Student: The target is a ribosomal subunit interface protein from Edaphobacter, and the site is mostly a face of beta strands, with neighbouring loops and part of a helix.

Its sequence is: MQIQINPGKNVTLHSKLSNFVETELNRTLHRFDTQLTRVEVHLSGETRTKHARGKRCTLEARPRGLQPLVVTGTASNTQQCVTGAAEKMKRQLEATFGRLADRRFNAPEPAYSEAL

The starting minibinder, 75 residues long, is: SPEEDLEHMFRQLKRVMRDQVEDLGKLLGVSRKKRRRAEREAEDFIRSLLRNNPDGSPQFYVDAIESKVAALLDQ

Folding the sequences together gives this model.
């Protein structure tokens, strides 16, 4: 998968931050590497609150032949918001591909897993 | 179909909104009652946002939703 990092106006994209983002996304999303064409990362240095202390990370993932998936992570620092967003994207991708696999194979759900 | 695409985008944006309310609510120490009210009001905002901006990018929608959520939690 290709990772594109877009820093916002109040974010400086140092090599340390760029390496952290790429490492974290590759670690968290590695099993989807062949199913994703691109992951766009949007980093904001401040939320749009009067208190102005939150950092935001928005991830847009582009699965092959599917609509993009979008998640956000908001936290007190950039690394935490990236990690939070990555875990949310992982959950969305697991849910998306789990549903598609079930449809294609018509596999019965195990009795202890009745979320459907 | 365009209707299915719109419904999928609406569901994604509702999930994004709920995540933003939770994350920002924790940062601000906002009560569960206020967070639930913000979610209801932000959902109506999302409906209007999509209606008025049918060709918006995902990033445009997310930015607008974050601003609305922040305002609702910060009052």
């Amino acid at each position: 998968m290709q990772i594109q990092i877009n820093p916002g106006k109040n974010v400086t994209l140092h090599s340390k931050l760029s390496n952290f983002v790429e490492t974290e996304l590759n670690r968290t999303l590695h099993r989807f590497d062949t199913q994703l064409t691109r992951v766009e990362v949007h980093l904001s240095g401040e939320t749009r609150t009067k208190h102005a202390r939150g950092k935001r990370c928005t991830l847009e993932a582009r699965p092959r032949g599917l609509q993009p998936l979008v998640v956000t992570g908001t936290a007190s620092n950039t690394q935490q918001c990236v990690t939070g967003a990555a875990e949310k994207m992982k959950r969305q991708l697991e849910a998306t591909f789990g549903r598609l696999a079930d449809r294609r194979f018509n596999a019965p759900e195990p009795a202890y897993s009745e979320a459907l | 179909s365009p209707e299915e695409d719109l419904e999928h985008m609406f569901r994604q944006l509702k999930r994004v909104m709920r995540d933003q309310v939770e994350d920002l609510g924790k940062l601000l120490g906002v009560s569960r009652k206020k967070r639930r009210r913000a979610e209801r009001e932000a959902e109506d905002f999302i409906r209007s946002l999509l209606r008025n901006n049918p060709d918006g990018s995902p990033q445009f929608y997310v930015d607008a939703i974050e601003s609305k959520v922040a305002a609702l939690l910060d009052q």

How should I read each variant?

Tutor: Compare it with the baseline, the best design so far. The binder meets the target through its first and third helices. All structures and changes in binding here come from computation, not measurement.

Student: Does swapping the binder's Arg15 to Gln, in the first helix, raise, lower or preserve binding?

Tutor: It raises predicted binding, and this variant becomes the baseline. Arginine lies against the target's Gln92 and hydrogen bonds to it, whereas glutamine only grazes it. The contacts don't explain the gain.

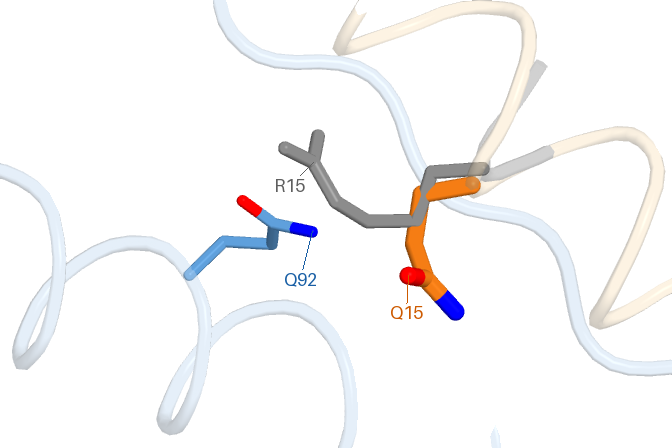
Arg15 to Gln beside target Gln92, with the old side chain gray, the new one orange and the target blue. Here and below, any dashes link polar atoms that lie close in one sampled model; the text goes by what most predictions agree on, which may be fewer bonds.

Student: Would Gln15 back to Arg, with Asp63 to Arg in the third helix, be worth keeping?

Tutor: No, predicted binding declines. Arg15 hydrogen bonds to the target's Gln92 and Val70 backbone, and binder Gln20 picks up target Thr72, but position 63 loses its salt bridge to target Arg56. Like charges may repel there, though restoring Arg15 could itself account for the decline.

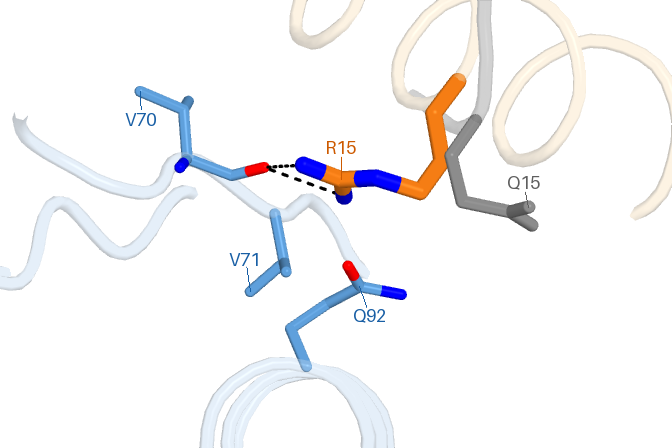
Gln15 to Arg, with target Val70, Val71 and Gln92.

Student: Would Asp63 to Glu with Ala70 to Ser, both in the third helix, help or hurt?

Tutor: Neither, really, in the prediction. The bridge to target Arg56 goes, as do Ala70's faint contacts with target Arg48 and Thr49, and binder Asp74 leaves Thr49. That bridge seems dispensable here, but the baseline stays.

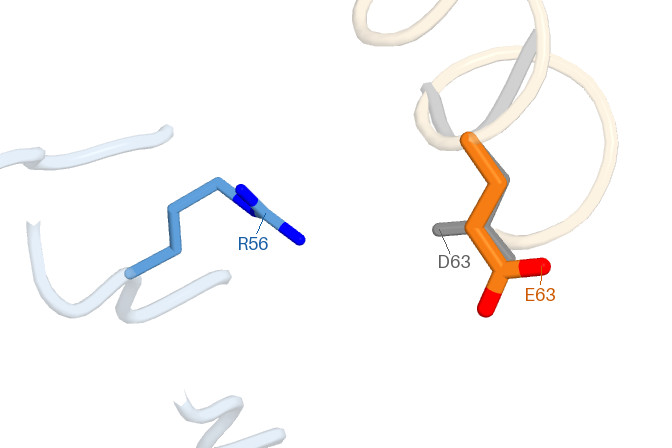
Asp63 to Glu, with target Arg56.

Student: Give me a call on Asp23 to Asn in the first helix plus Gln59 to Arg in the third: keep, cut or indifferent?

Tutor: Cut; predicted binding worsens greatly, and the binder can't be placed reliably. In the baseline, Asp23 hydrogen bonds to the target's Thr74 backbone and pairs with its Lys88, while Gln59 rests against target His42. Removing the negative charge could hurt, as could adding a positive one near target Arg56, but the two can't be separated.

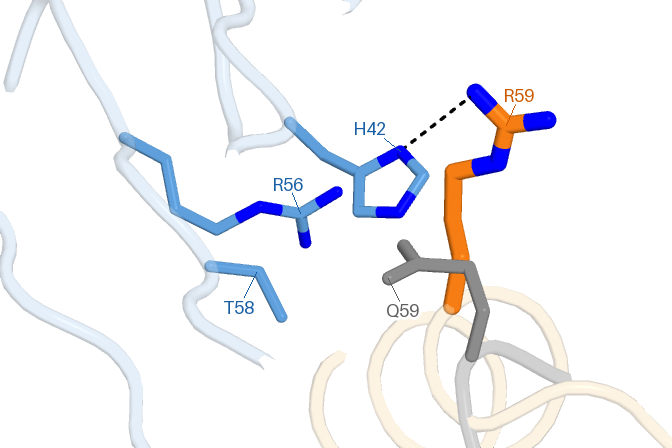
Gln59 to Arg, with target His42, Arg56 and Thr58.

Student: What do Val16 to Leu in the first helix and Ala71 to Ile in the third do to binding?

Tutor: They are predicted to preserve it, so neither is adopted. Val16 sits against target Val70, while leucine meets target Val71 and Thr72, apparently an even trade of packing. Binder position 71 stays clear of the target either way, and binder Asp74 loses target Thr49.

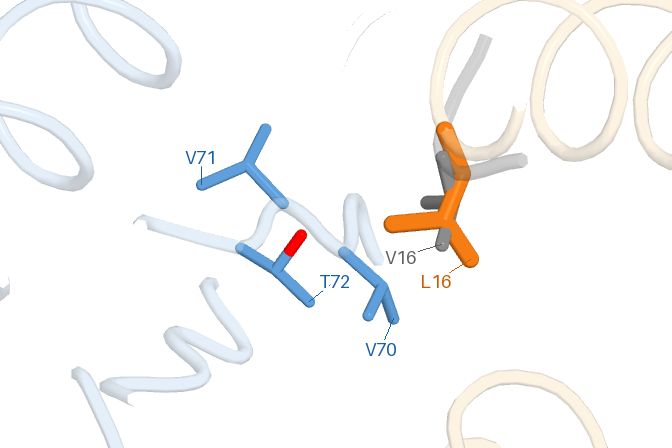
Val16 to Leu, with target Val70, Val71 and Thr72.

Student: Is Gln15 to Phe worth adopting?

Tutor: No, computed binding falls sharply. Both side chains just brush target Gln92, so the contacts offer no explanation. Since glutamine also beats arginine, this position may suit a modest, neutral, polar side chain.

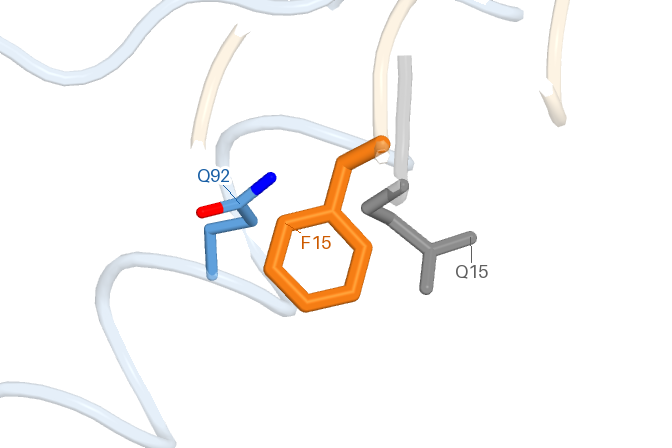
Gln15 to Phe, with target Gln92.

Student: Would Leu27 to Met in the first helix, with Glu66 to Ser in the third, help or hurt?

Tutor: Help, by the prediction, and both join the baseline. Methionine keeps leucine's contacts with target Ala75 and Ser76 and adds Thr74, perhaps because its flexible, unbranched chain fits along the strand. Serine gives up glutamate's contact with target Thr47 but stays against Arg56, with a hydrogen bond replacing the salt bridge. Binder Val16 also gains target Val71. Neither swap can take the credit alone.

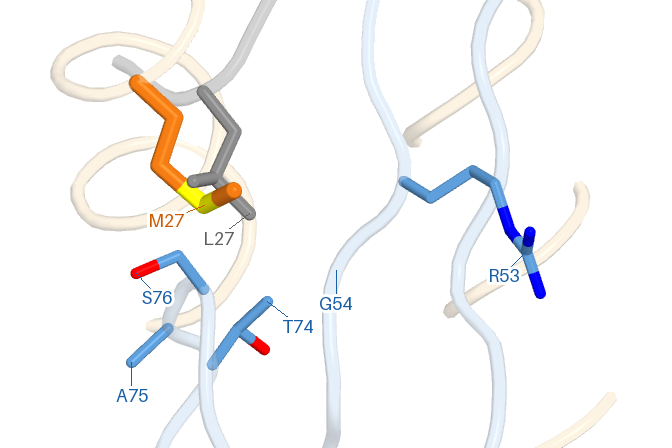
Leu27 to Met, with target Arg53, Gly54, Thr74, Ala75 and Ser76.

Student: Keep, cut or indifferent on the binder's Ala70 to Val?

Tutor: Cut; modelled binding is far worse. Alanine skims target Arg48 and Thr49, whereas valine holds no lasting contact and the binder shifts position. There may be too little room for a branched side chain, and valine also suits helices less well.

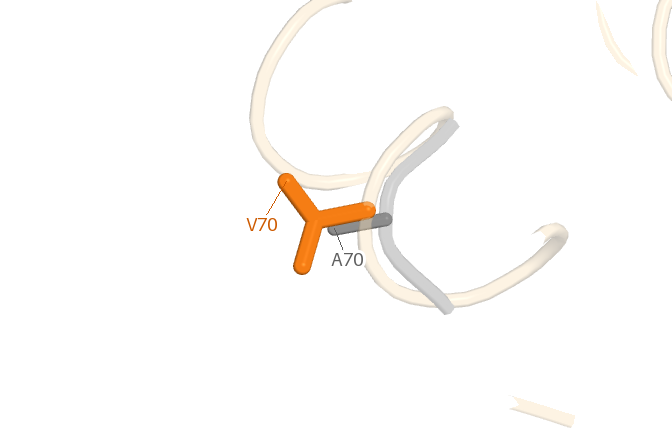
Ala70 to Val, with the old binder laid onto the new pose and no target residue near enough to draw.

Student: Does pairing Ala70 to Val with Glu7 to Ala, in the first helix, raise, lower or preserve binding?

Tutor: It lowers predicted binding greatly, leaving no trustworthy arrangement from which to read contacts. Glu7 doesn't engage the target in the baseline, and valine is damaging alone, so it is the likelier cause.

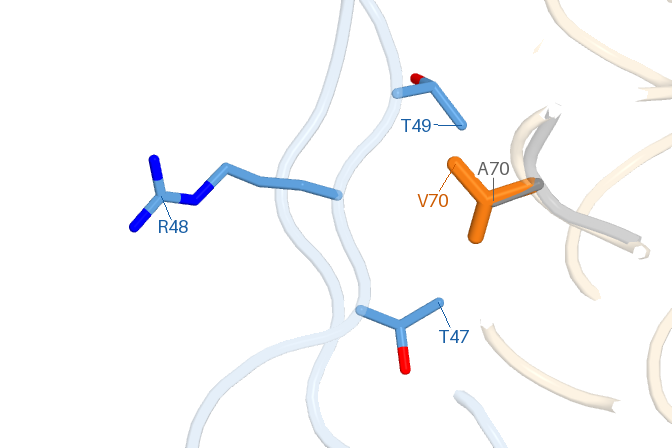
Ala70 to Val, with the variant laid onto the earlier pose beside target Thr47, Arg48 and Thr49.

Student: If Met27 to Glu were adopted, would it be worth keeping?

Tutor: No, expected binding drops steeply. Glutamate leaves target Thr74, Ala75 and Ser76 and scarcely reaches Ala52. Binder Asp23 also loses its hold on target Thr74, and binder Leu28 loses target Thr49. A charged group seems a poor substitute for nonpolar packing here.

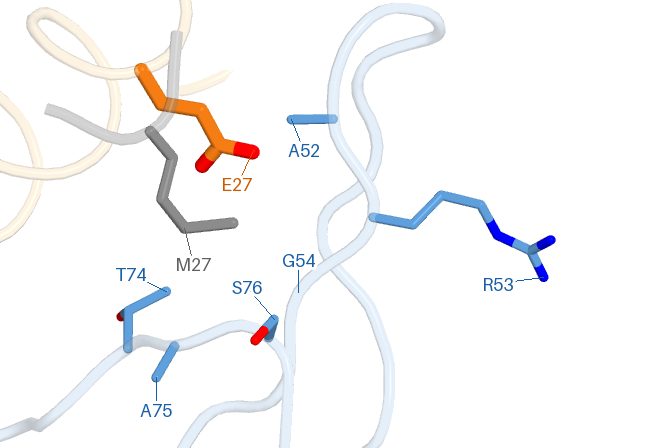
Met27 to Glu, with target Ala52, Arg53, Gly54, Thr74, Ala75 and Ser76.

Student: Would Arg51 to Lys, in the binder's second helix, help or hurt?

Tutor: Neither, in the prediction, so arginine stays. The charge is conserved, and neither side chain has a stable partner on the target.

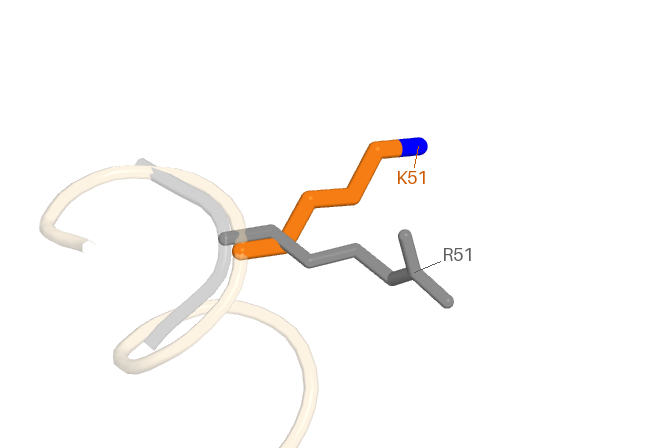
Arg51 to Lys, with no target residue near enough to draw.

Student: What's your call on Met27 to Tyr?

Tutor: Cut; predicted binding is much weaker. Tyrosine settles against target Ala52 instead of Thr74, Ala75 and Ser76, and binder Asp23 and Leu28 lose the same contacts as with glutamate. Charge evidently isn't the only hazard: the rigid ring probably can't fit where methionine lies.

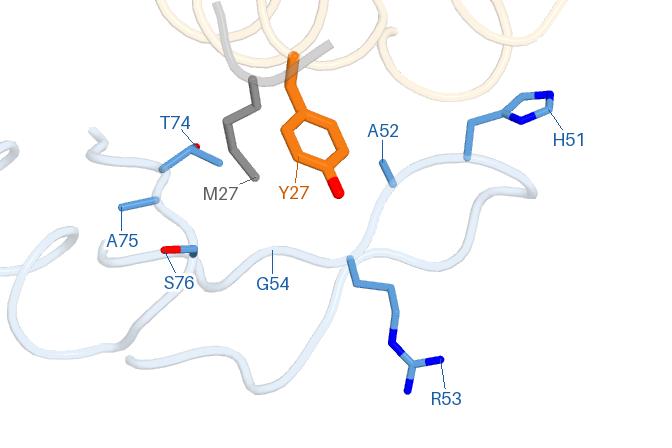
Met27 to Tyr, with target His51, Ala52, Arg53, Gly54, Thr74, Ala75 and Ser76.

Student: Does Ser66 to Asn raise, lower or preserve binding?

Tutor: It lowers computed binding a great deal. Asparagine still touches target Arg56 but lacks serine's hydrogen bond, and a new one from binder Gln20 to target Thr74 doesn't compensate. Serine's short reach may place its hydroxyl where the longer amide can't follow.

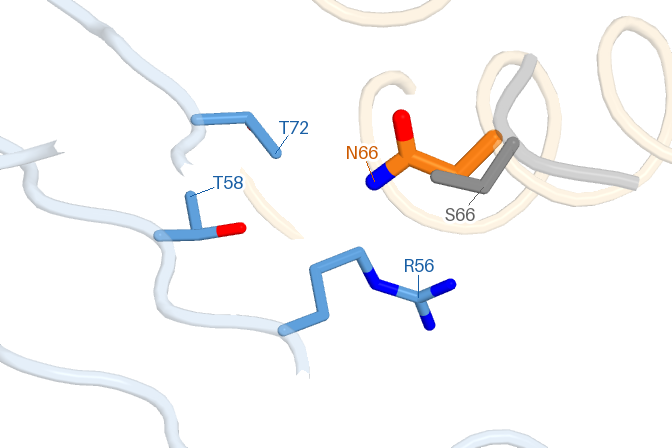
Ser66 to Asn, with target Arg56, Thr58 and Thr72.

Student: Would Asp23 to Glu together with Ser66 to Asn be worth keeping?

Tutor: No, predicted binding declines severely. Glu23 retains aspartate's contacts, and binder Asp19 gains a salt bridge to target Lys88. However, target Arg56 loses both its hydrogen bond to binder position 66 and its bridge to Asp63. Asparagine, harmful alone, is the probable cause.

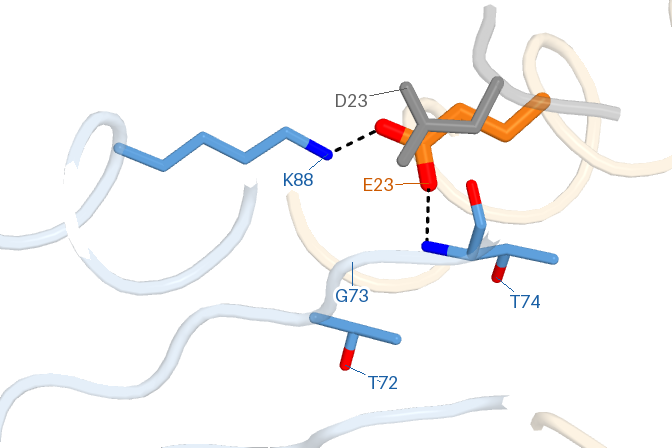
Asp23 to Glu, with target Thr72, Gly73, Thr74 and Lys88.

Student: Do His8 to Phe and Leu24 to Gly, both in the first helix, help or hurt?

Tutor: They hurt badly in the prediction. Histidine hydrogen bonds to the target's Gln67 and Pro68 backbone; phenylalanine lies against Gln67 and Leu69 but can't form those bonds. Glycine loses leucine's slight contact with target Thr47 and may loosen the helix. Either swap could be responsible.

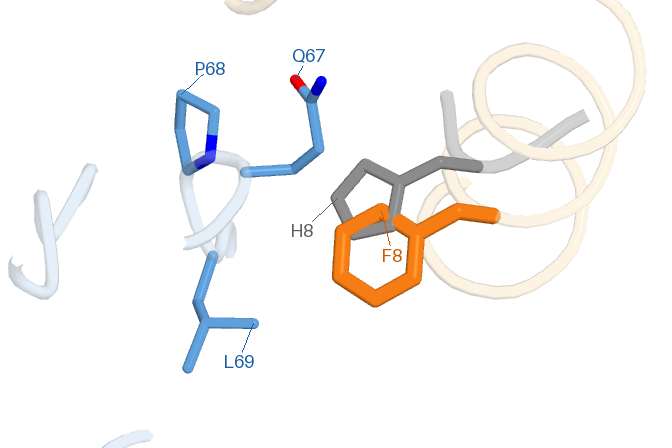
His8 to Phe, with target Gln67, Pro68 and Leu69.

Student: Keep, cut or indifferent on Asp23 to Glu alone?

Tutor: Indifferent; modelled binding is flat, and aspartate stays. Either acid reaches the target's Thr74 backbone and Lys88. A salt bridge from binder Asp19 to Lys88 and a hydrogen bond from binder Ser67 to target Arg48 appear without clear benefit. This supports blaming Asn66 for the earlier pair's decline.

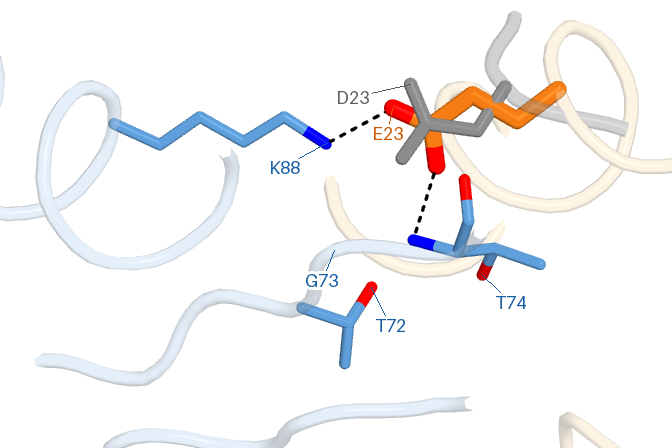
Asp23 to Glu, beside target Thr72, Gly73, Thr74 and Lys88.

Student: Does Gln59 to Leu raise, lower or preserve binding?

Tutor: It preserves predicted binding, and the baseline stands. Both side chains lean on target His42, suggesting that this contact doesn't need glutamine's amide.

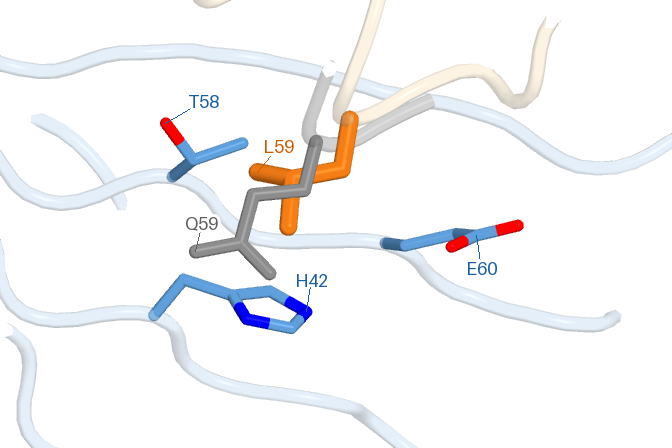
Gln59 to Leu, with target His42, Thr58 and Glu60.

Student: Would Asp5 to Tyr, early in the first helix, be worth keeping?

Tutor: Not especially; expected binding barely changes. Aspartate's hydrogen bond to target Gln67 gives way to glancing contact with Gln67 and Pro68, and binder His8 loses its own bond to Gln67. Those bonds may contribute little, perhaps because water competes for them.

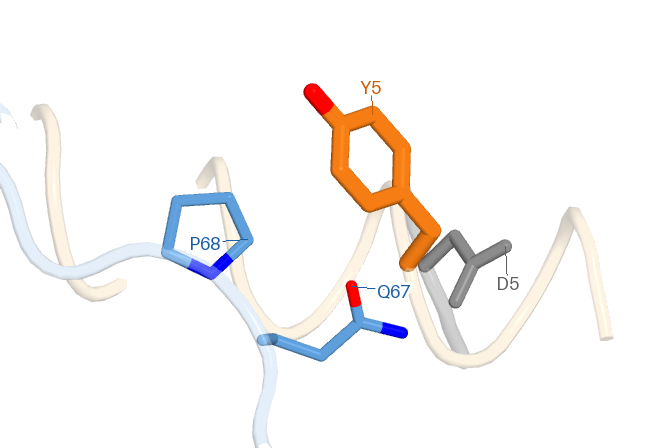
Asp5 to Tyr, with target Gln67 and Pro68.

Student: Which design comes out best overall?

Tutor: The one carrying Arg15 to Gln, Leu27 to Met and Glu66 to Ser. It is predicted to bind far better than the start, and its interface is modelled with confidence.

Its sequence is: SPEEDLEHMFRQLKQVMRDQVEDLGKMLGVSRKKRRRAEREAEDFIRSLLRNNPDGSPQFYVDAISSKVAALLDQ

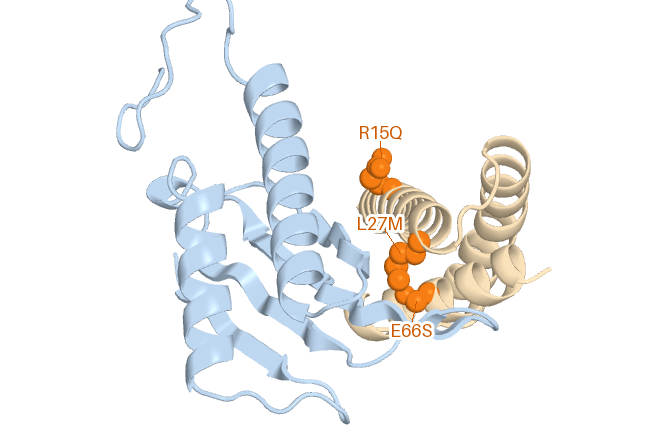
The whole final complex, with the target pale blue, the binder pale orange and the side chains that differ from the start as orange spheres.

Student: So what does this target want from a binder?

Tutor: The predictions favor a first helix that follows the target from Gln67 to Ser76. Binder His8 and Gln12 hydrogen bond to the target's backbone, and position 16 supplies nonpolar packing as valine or leucine. An acid of either length at 23 links target Thr74 and Lys88, and a flexible nonpolar methionine at 27 covers Thr74 through Ser76. At binder position 15, glutamine fares better than arginine or phenylalanine despite its scant contact.

On the third helix, they favor serine at 66, hydrogen bonded to target Arg56, and a small residue at 70, while 59 accepts glutamine or leucine against target His42. They argue against glutamate or tyrosine at 27, phenylalanine at 15, asparagine at 66 and valine at 70. Asn23 with Arg59, and Phe8 with Gly24, are also combinations to avoid, though that evidence applies only to the pairs.